The target is the PTS EIIA type-1 domain-containing protein from Enterococcus columbae.

Target sequence: MGKGIAVKPTAGVVYAPFDGKVTALLPSKHAIDLTNNQGVGLLIHIGKDTVELNGNHFEAYVSLNQLVKKGDKLLSFDIDQLVSEGYTVTTPIIITNTAEYSAVTFEDGNIKIEV

Starting antibody Fv, with heavy (HC) and light (LC) chains each numbered sequentially: VH: QVQLQQSGADLVRPGASVKLSCTASGFTSDQDELHWVKQRPEQGLEWIGRILVGRGKTKYAPKFQDKATLTADTSSNTAYLQLSSLTSEDTAVYYCGRDFTEQSWGQGTTLTVSS VL: DIVMTQSQKLMSTSVGDRVSITCKASQIVSYFVAWYQQKPGQSPKPLIYLAFLRHTGVPDRFTGSGSGTDFTLTINNVQSDDLADYFCLQDYLTPYTFGAGTKLELK

Predicted complex (target, then binder):
């Protein structure tokens, strides 16, 4: 369909889908950008308008420029608290450098990238 | 696909209130959301606000905070837009819709405010 | 409020042409732009979300591109059924805002 998906998460934890590097981490910790060794860039943006929270209800377990391995915990967020404060938790997961990938899918908490 | 059915056209007098409805074929999560949009030829499309149906949490565009009230009844899968102190500026077509990553919009309700 | 500017109010085209409709945000909105098609008397029809993802059932001749502030909806091989108004929307930061629209018509 395209080079990304949007999901409504049921668990408030984001894990690295591949080995790579943290190439952006917003101060409010609601969005993270990763790049793997093949140059695939991936943006994960938790919720809509969540920048307004200024980091409340988000925790980061990594820092900008940190090397990560598949399965490393990146961010956590409190779904129940976000919804109780009137925020949606719809989470776009986007390949930011769209060349040559045919699909991105979400299965059992994993991101699958097809070439 | 969630289907959205809106209430029929309405003609009301200035100063009155009106309650427009939007009935979904089903809501499946306490994070399901309904958005409301106003359309006039000269003003285009304007986002009024949205409601998280399961918990009744709302967010409004500032322009509509004193004009619009969003409510929902999960037992009937129906969301409501109440518009108060009606003036000719409230004459418009009003749409309900799901989150913008989803395909569902209602058919629209024409409201005419005339003496 | 983030202003979404569609500088082209009206575009004339022929069946088979390629057209590009632009939308510029007054500040960075990342990828949070959607595109809608609207015909007279109908509700807006979703085409594109997250700048480039097509909704299910939308023909692949509709493509979206851009990020940040500059966004484009491209229609390849225009069909007569594609003659409509087209609107962009940002859903990055409330209040969410729409462009004023671009009407696509036949030459």
């Amino acid at each position: 369909m395209g080079k990304g998906i949007a999901v409504k998460p049921t668990a408030g934890v984001v894990y690295a889908p591949f080995d790579g590097k943290v190439t952006a981490l917003l101060p409010s910790k609601h969005a993270i950008d990763l790049t793997n060794n093949q140059g695939v860039g991936l943006l994960i943006h938790i919720g809509k308008d969540t920048v307004e929270l200024n980091g409340n209800h988000f925790e980061a377990y990594v820092s900008l420029n940190q090397l990560v391995k598949k399965g490393d915990k990146l961010l956590s967020f409190d779904i129940d608290q976000l919804v109780s404060e009137g925020y949606t938790v719809t989470t776009p997961i986007i390949i930011t450098n769209t060349a040559e990938y045919s699909a991105v899918t979400f299965e059992d908490g994993n991101i699958k990238i097809e070439v | 696909q969630v289907q959205l059915q809106q209430s029929g056209a309405d003609l009301v007098r200035p100063g009155a209130s009106v309650k427009l409805s939007c009935t979904a074929s089903g809501f499946t999560s306490d994070q399901d959301e309904l958005h409301w949009v106003k359309q006039r030829p000269e003003q285009g499309l304007e986002w009024i606000g949205r409601i998280l149906v399961g918990r009744g949490k709302t967010k409004y565009a500032p322009k509509f905070q004193d004009k619009a009230t969003l409510t929902a009844d999960t037992s009937s899968n129906t969301a409501y837009l109440q518009l108060s102190s009606l003036t000719s500026e409230d004459t418009a077509v009003y749409y309900c819709g799901r989150d913008f990553t989803e395909q569902s919009w209602g058919q629209g309700t024409t409201l005419t405010v005339s003496s | 409020d983030i202003v979404m500017t569609q500088s082209q109010k009206l575009m004339s085209t022929s069946v088979g042409d390629r057209v590009s409709i632009t939308c510029k945000a007054s500040q960075i909105v990342s990828y949070f732009v959607a595109w809608y098609q609207q015909k007279p008397g109908q509700s807006p029809k979703p085409l594109i979300y997250l700048a480039f993802l097509r909704h299910t059932g939308v023909p692949d001749r509709f493509t979206g591109s851009g990020s940040g502030t500059d966004f484009t909806l491209t229609i390849n091989n225009v069909q007569s059924d594609d003659l409509a108004d087209y609107f962009c929307l940002q859903d990055y930061l409330t209040p969410y805002t729409f462009g004023a629209g671009t009407k696509l018509e036949l030459k």

The structures and the binding outcomes drawn from them are all computed, not measured.

## Variant 1: LC position 54

LC p.Arg54His replaces a CDR-L2 arginine that only grazes target Met1. According to the structural model, the mutation leaves binding essentially unaffected, so the starting design remains the running best. The histidine makes no lasting contact, and the arginine probably had little to contribute.

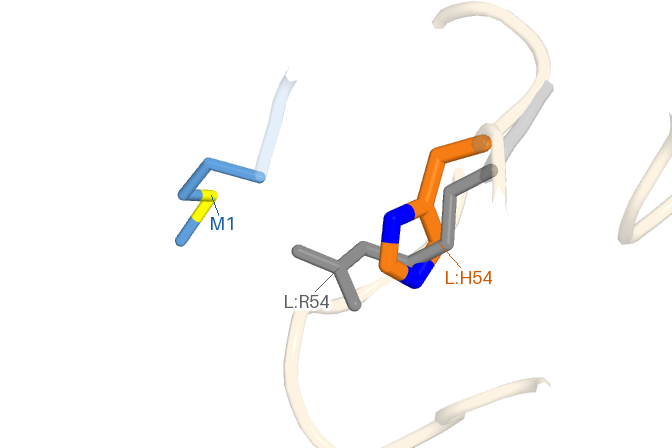
LC p.Arg54His near target Met1, with the old side chain in gray, the new one in orange and the target in blue. In every panel, a dashed line is a polar contact in that particular model; the text follows the consensus of the predictions, so the two can differ.

## Variant 2: LC position 94

LC p.Thr94Ser removes a methyl group in CDR-L3, where the threonine hydrogen-bonds to target Glu52 and, through its backbone, to target Asp49. The predicted effect on affinity is beneficial, and this becomes the running best. Serine keeps the backbone bond and switches its side-chain bond to Asp49. Holding that aspartate at two points may account for the gain in this setting.

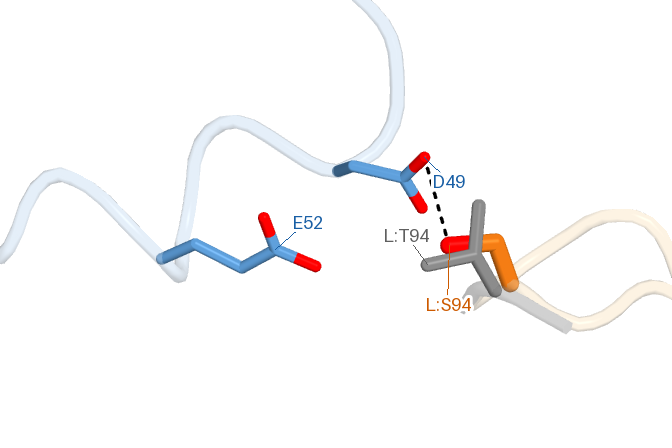
LC p.Thr94Ser with target Asp49 and Glu52.

## Variant 3: HC position 33

HC p.Glu33Tyr puts an aromatic ring in CDR-H1, where the glutamate rests against target Thr88. Scoring of the model places it level with the running best, and it is not kept. The tyrosine reaches target Lys48, Tyr87 and Thr88 and hydrogen-bonds to the backbone of Gly86 and Thr88. Its neighbors gain some bonds but lose others, including the salt bridges from HC Arg55 to target Asp80 and HC Lys59 to target Asp49, so the changes probably cancel.

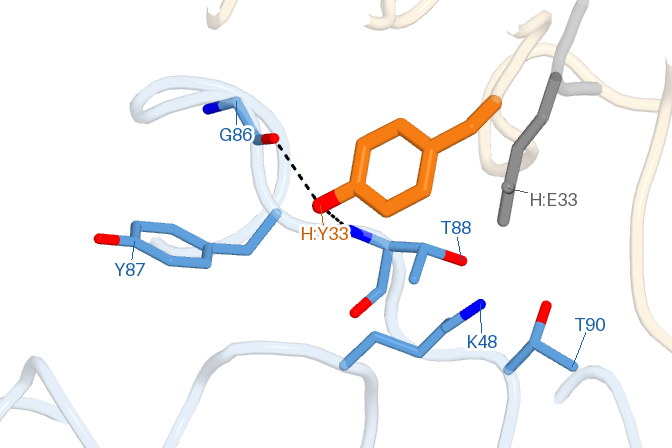
HC p.Glu33Tyr with target Lys48, Gly86, Tyr87 and Thr88.

## Variant 4: HC position 33 and LC position 96

HC p.Glu33Arg + LC p.Tyr96Gly reverses the charge beside target Thr88 and removes a CDR-L3 ring that lies against target Asp49 and hydrogen-bonds to it. If these mutations were made, binding would probably be severely compromised, and both are dropped. The complex cannot be modelled reliably, so there are no contacts to interpret. Repulsion from target Lys48 or a cavity left by glycine could be responsible, but the two mutations cannot be separated.

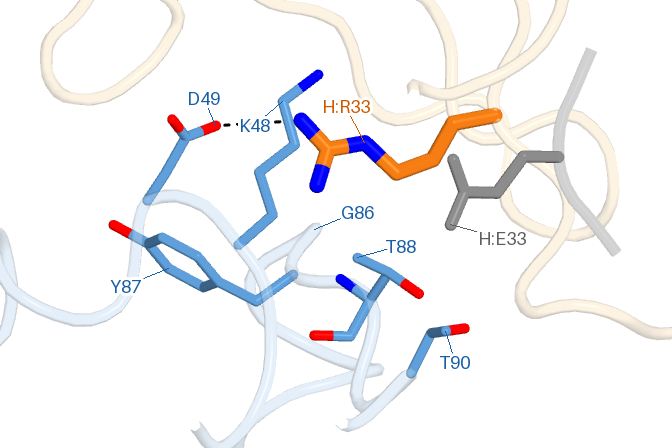
HC p.Glu33Arg with target Lys48, Asp49 and Thr88.

## Variant 5: LC positions 94 and 96

LC p.Ser94Thr + LC p.Tyr96Glu changes two residues that both hydrogen-bond to target Asp49. According to the structural model, the pair increases binding, and it becomes the running best. The restored threonine holds Asp49 as serine did, while LC Glu96 forms a salt bridge with target Lys48. HC Asp99 meanwhile leaves Lys48 for target Lys8.

This design differs from the start only by LC p.Tyr96Glu, so its advantage over the start belongs to the glutamate. A likely reason is that it gives Lys48 a complementary charge and frees HC Asp99 for the other lysine.

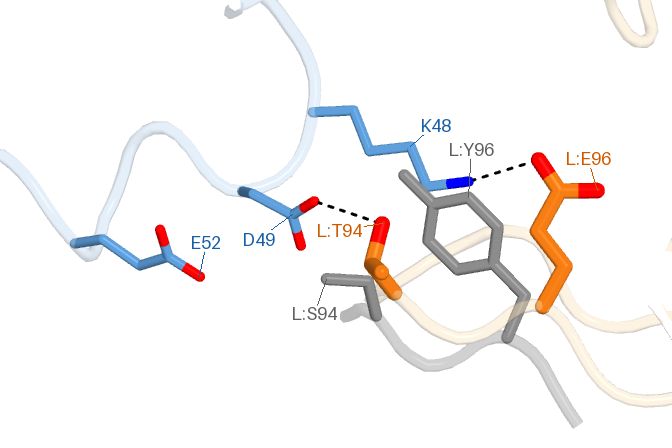
LC p.Ser94Thr + LC p.Tyr96Glu with target Lys48, Asp49 and Glu52.

## Variant 6: LC position 30

LC p.Ser30His enlarges a CDR-L1 residue that brushes target Leu43. The expected effect on affinity is detrimental, so serine stays. The histidine finds no stable partner on the target. Its ring may fit the loop less comfortably, but losing so faint a contact does not by itself explain the result.

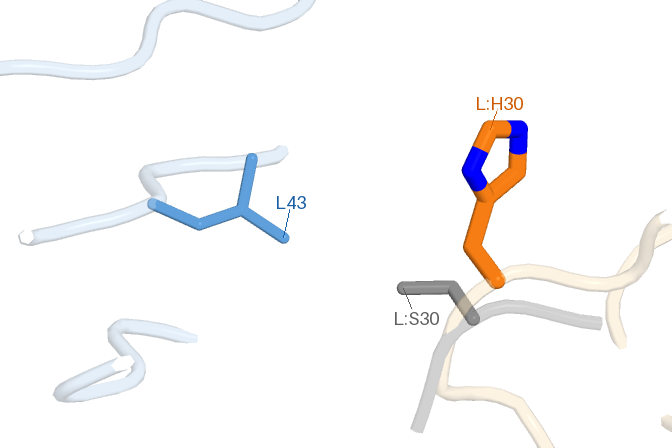
LC p.Ser30His with target Leu43.

## Variant 7: LC position 93

LC p.Leu93Lys adds a positive charge in CDR-L3, where leucine makes glancing contact with target Lys48 and Asp49. Computed scoring places it level with the running best, and leucine is retained. The lysine is just as loosely engaged and forms no salt bridge with Asp49. Simply being near an opposite charge is apparently not enough.

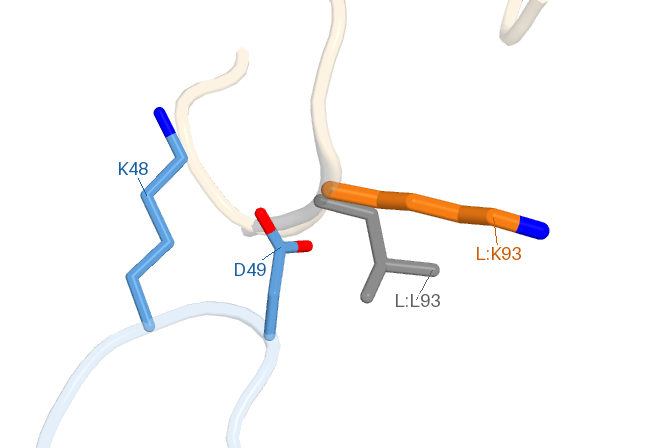
LC p.Leu93Lys with target Lys48 and Asp49.

## Variant 8: LC position 50

LC p.Leu50Met puts a longer, more flexible side chain in CDR-L2, where leucine sits against target Pro92. If it were made, binding would probably be unchanged, and it is not carried forward. Methionine spans target Pro92 and Ile94. Both side chains are hydrophobic and seem to suit this nonpolar strand surface about equally.

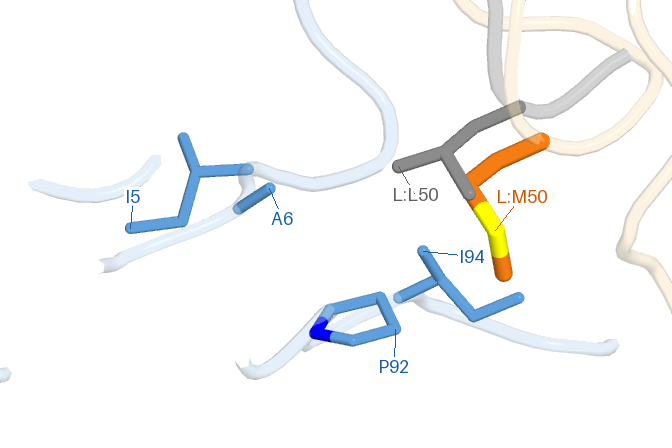
LC p.Leu50Met with target Ile5, Ala6, Pro92 and Ile94.

## Variant 9: HC position 54 and LC position 53

HC p.Gly54Leu + LC p.Leu53Thr changes a CDR-H2 glycine with no persistent target contact and a CDR-L2 leucine lying over target Gly4. According to the structural model, the pair increases binding, and both mutations enter the running best.

LC Thr53 hydrogen-bonds to the backbone of Gly4, a sensible match for a strand residue with no side chain to grip. HC Leu54 stays off the target, although in neighboring CDR-H1, HC Asp30 now meets target Val83, and HC Gln31 touches target Thr88 and bonds to the Val89 backbone. The gain could come from the threonine, from an indirect adjustment of the heavy-chain loops, or from both.

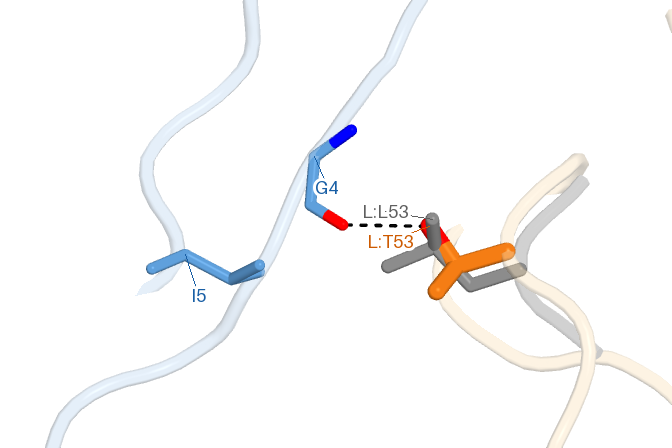
LC p.Leu53Thr with target Gly4 and Ile5.

## Variant 10: LC position 94

LC p.Thr94Ser now replaces a threonine that bonds to target Asp49 through both backbone and side chain. No effect on affinity is expected, and threonine stays. Serine makes the same bonds, and HC Lys59 gains a salt bridge with target Glu52. Unlike in variant 2, the threonine's hydroxyl is already on Asp49, which may leave serine nothing to improve.

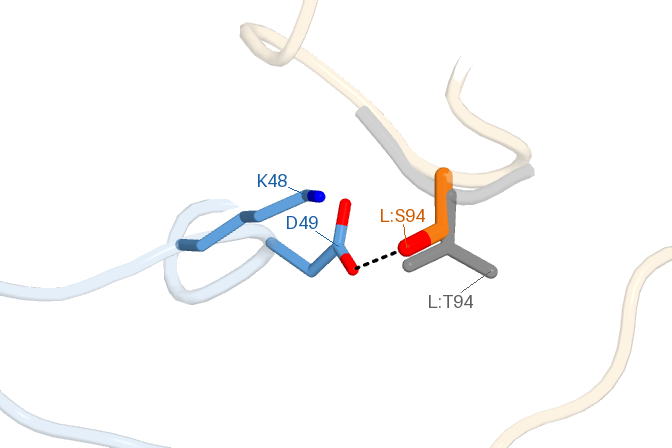
LC p.Thr94Ser with target Lys48 and Asp49.

## Variant 11: LC position 32

LC p.Phe32Ser removes a CDR-L1 ring that leans on target His45 and Pro92. Scoring of the predicted complex places it level with the running best, which keeps its phenylalanine. Serine loses both contacts, and nothing replaces them. The contacts do not explain this tolerance, though it suggests the ring contributes less than its position implies.

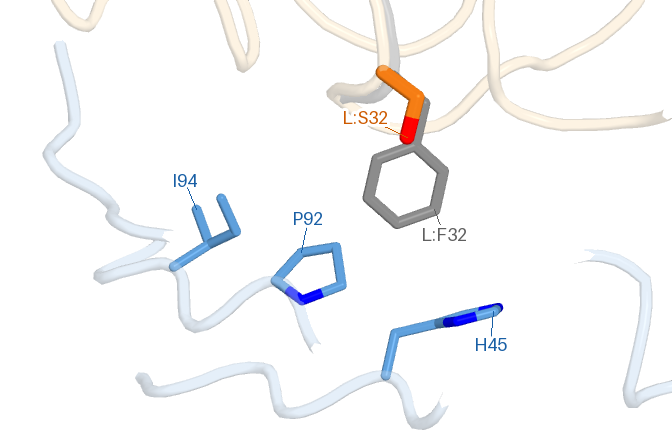
LC p.Phe32Ser with target His45, Pro92 and Ile94.

## Variant 12: HC position 34 and LC position 94

HC p.Leu34Met + LC p.Thr94Ser alters a CDR-H1 leucine that does not engage the target and the threonine holding target Asp49. If both were made, binding would probably be untouched, and neither is kept. Methionine also stays clear of the target, and serine preserves the Asp49 bonds. HC Lys59 pairs with target Glu52 while HC Asp30 approaches the like charge of target Asp80, changes that may be minor or offsetting.

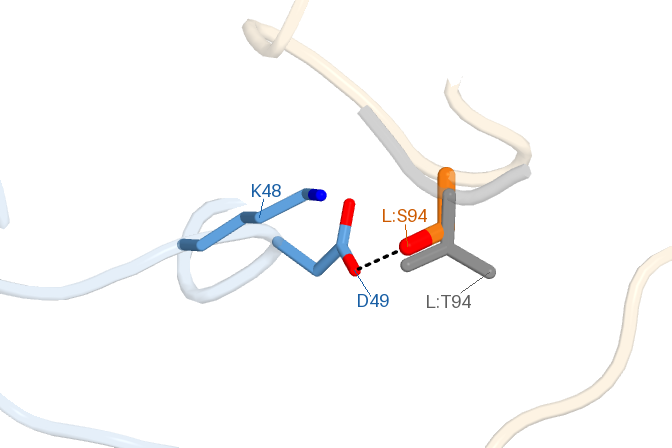
LC p.Thr94Ser beside target Lys48 and Asp49.

## Variant 13: LC position 93

LC p.Leu93Lys returns on the current background, where leucine skims target Lys48, Asp49 and Val51. According to the structural model, it leaves binding unaffected, and it is set aside. Lysine retains only faint contact with Lys48 and Asp49. As in variant 7, this side chain appears peripheral.

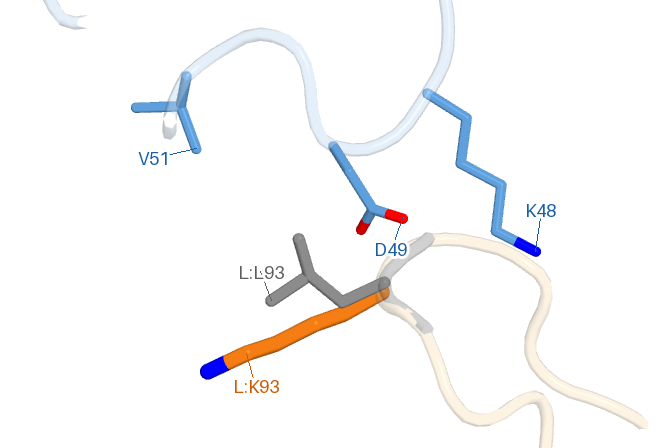
LC p.Leu93Lys with target Lys48, Asp49 and Val51.

## Variant 14: HC position 58 and LC position 94

HC p.Thr58Ala + LC p.Thr94Ser trims two threonines, the first in CDR-H2 without a regular target partner and the second bonded to target Asp49. No effect on affinity is predicted, and the running best stands. Alanine adds no contact, and serine keeps hold of Asp49. HC Lys59 again pairs with target Glu52, while HC Lys57 loses its packing against target Ser84, apparently an even trade.

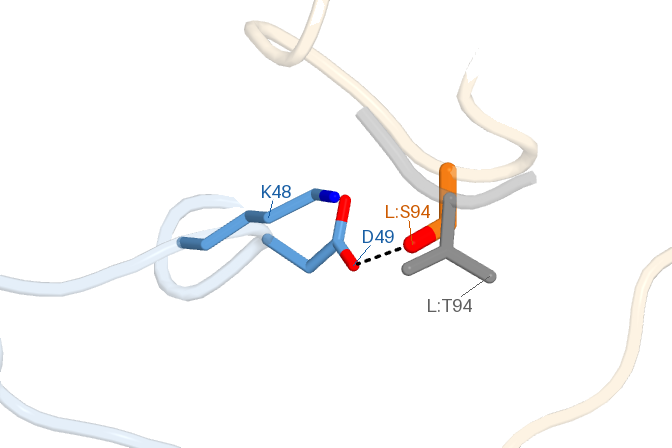
LC p.Thr94Ser near target Lys48 and Asp49.

## Variant 15: HC position 33

HC p.Glu33Asp shortens the acidic side chain that rests against target Thr88. Scoring of the model puts it alongside the running best, so glutamate remains. Aspartate no longer reaches the target consistently, and HC Arg98 comes close to the like-charged target Lys8. Since neither this retreat nor the earlier tyrosine shifts the prediction, the amount of contact here seems to matter little.

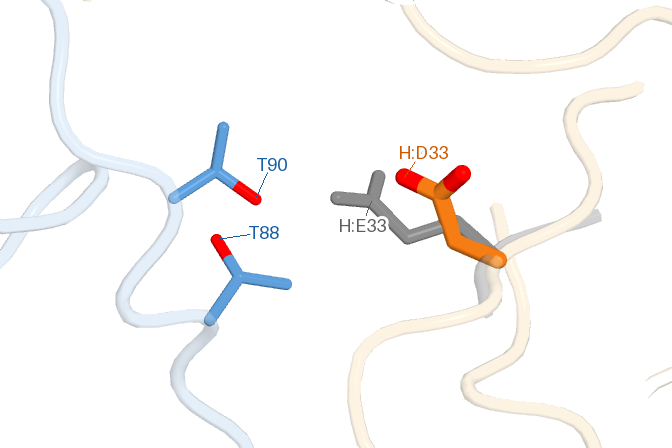
HC p.Glu33Asp with target Thr88 and Thr90.

## Variant 16: LC positions 91 and 94

LC p.Asp91Glu + LC p.Thr94Ser lengthens a CDR-L3 acid now only in light contact with target Lys48 and changes the threonine on target Asp49. If the pair were made, binding would probably stay the same, and it is not adopted. The longer acid still only grazes Lys48, and serine maintains the Asp49 bonds. Lys48 already pairs with LC Glu96, which may leave little for another carboxylate to add.

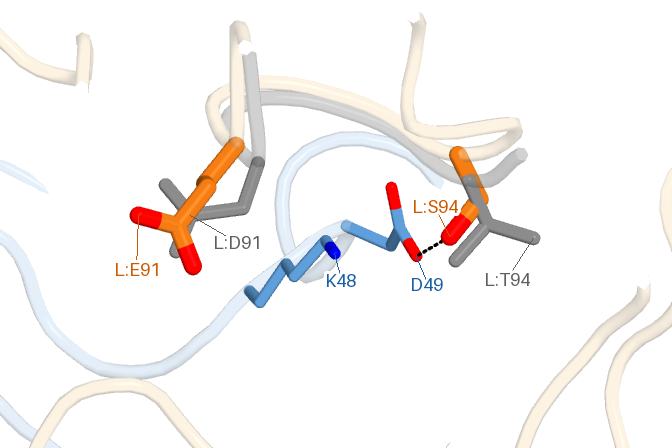
LC p.Asp91Glu + LC p.Thr94Ser with target Lys48 and Asp49.

## Variant 17: LC position 50

LC p.Leu50Tyr introduces a ring where leucine now touches target Ile5 and Pro92. According to the structural model, binding is about the same, and leucine is kept. Tyrosine covers more of the target, adding Gly4, Ala6 and Ile94. However, HC Phe100 loses Ala6, and target Lys8 exchanges HC Asp99 for HC Asp32, so the ring may largely redistribute contacts.

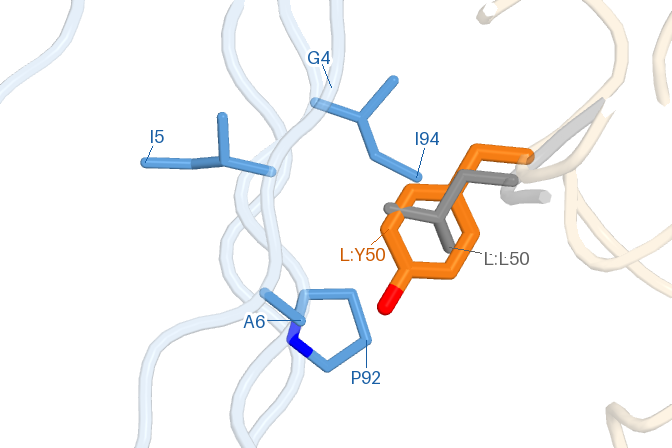
LC p.Leu50Tyr with target Gly4, Ile5, Ala6, Pro92 and Ile94.

## Variant 18: LC positions 50 and 92

LC p.Leu50Met + LC p.Tyr92Arg changes the leucine on target Ile5 and Pro92 and a CDR-L3 tyrosine that lightly contacts target His45, Lys48 and Asp49. The predicted effect on affinity is detrimental, and neither is kept. Methionine adds contacts with target Gly4 and Ile94, while arginine only brushes Lys48 and Asp49. Methionine alone is neutral in variant 8, albeit on an earlier background, so arginine is the likelier cause, perhaps because its charge sits near Lys48.

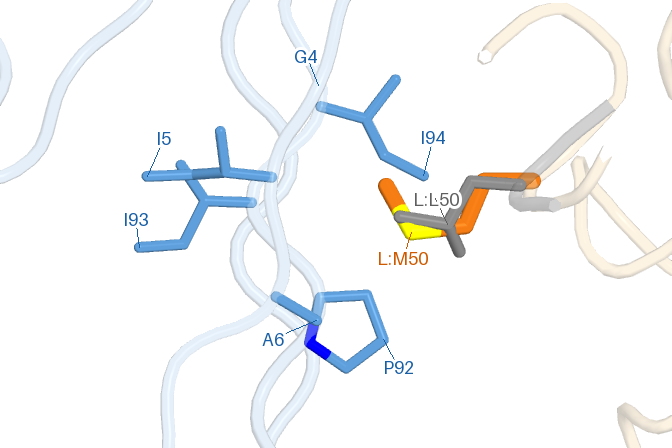
LC p.Leu50Met with target Gly4, Ile5, Pro92 and Ile94.

## The overall best

The best design is variant 9, which carries HC p.Gly54Leu + LC p.Leu53Thr + LC p.Tyr96Glu. It is predicted to bind far better than the start, and its interface is modelled with confidence.

Final sequence: VH: QVQLQQSGADLVRPGASVKLSCTASGFTSDQDELHWVKQRPEQGLEWIGRILVLRGKTKYAPKFQDKATLTADTSSNTAYLQLSSLTSEDTAVYYCGRDFTEQSWGQGTTLTVSS VL: DIVMTQSQKLMSTSVGDRVSITCKASQIVSYFVAWYQQKPGQSPKPLIYLAFTRHTGVPDRFTGSGSGTDFTLTINNVQSDDLADYFCLQDYLTPETFGAGTKLELK

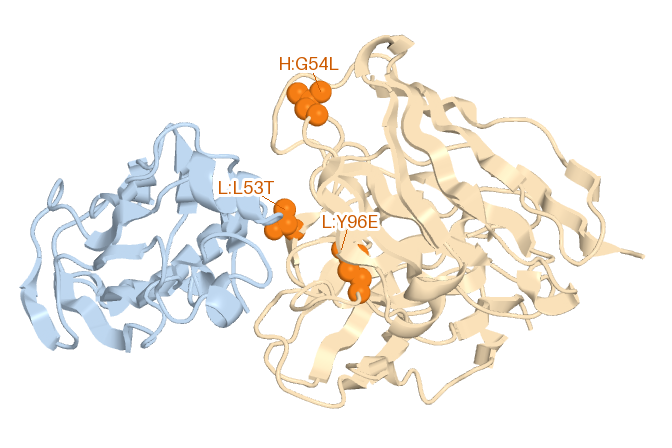
The whole final complex, with the target in pale blue, the binder in pale orange and the side chains that differ from the start as orange spheres.

## What this target wants

The predictions most clearly favor polar complementarity at the target's Lys48 and Asp49 loop. That means glutamate at LC 96 for the lysine and a small hydroxyl residue at LC 94 for the aspartate, with threonine and serine equivalent once the glutamate is present. Salt bridges from HC Lys59 to target Asp49 and from HC Asp99 to target Lys8 complete the charge pattern.

Along the target's strands, the favored design sets LC Tyr31 and LC Phe52 against target Ile94 and a hydrophobic residue at LC 50 against target Pro92, where leucine, methionine and tyrosine serve alike. Threonine at LC 53 bonds to the target's Gly4 backbone, though its predicted benefit is seen only together with HC Leu54. CDR-H1 and CDR-H2 cover target Val83 to Val89, with HC Gln31, Arg50 and Lys57 bonding to its backbone. These three residues, like the two aromatics, are not tested by mutation.

The predictions argue against histidine at LC 30, probably against arginine at LC 92, and most strongly against combining arginine at HC 33 with glycine at LC 96. They give no reward for simply widening contact with a tyrosine at HC 33 or LC 50, and favor a well-placed charge or hydrogen bond instead.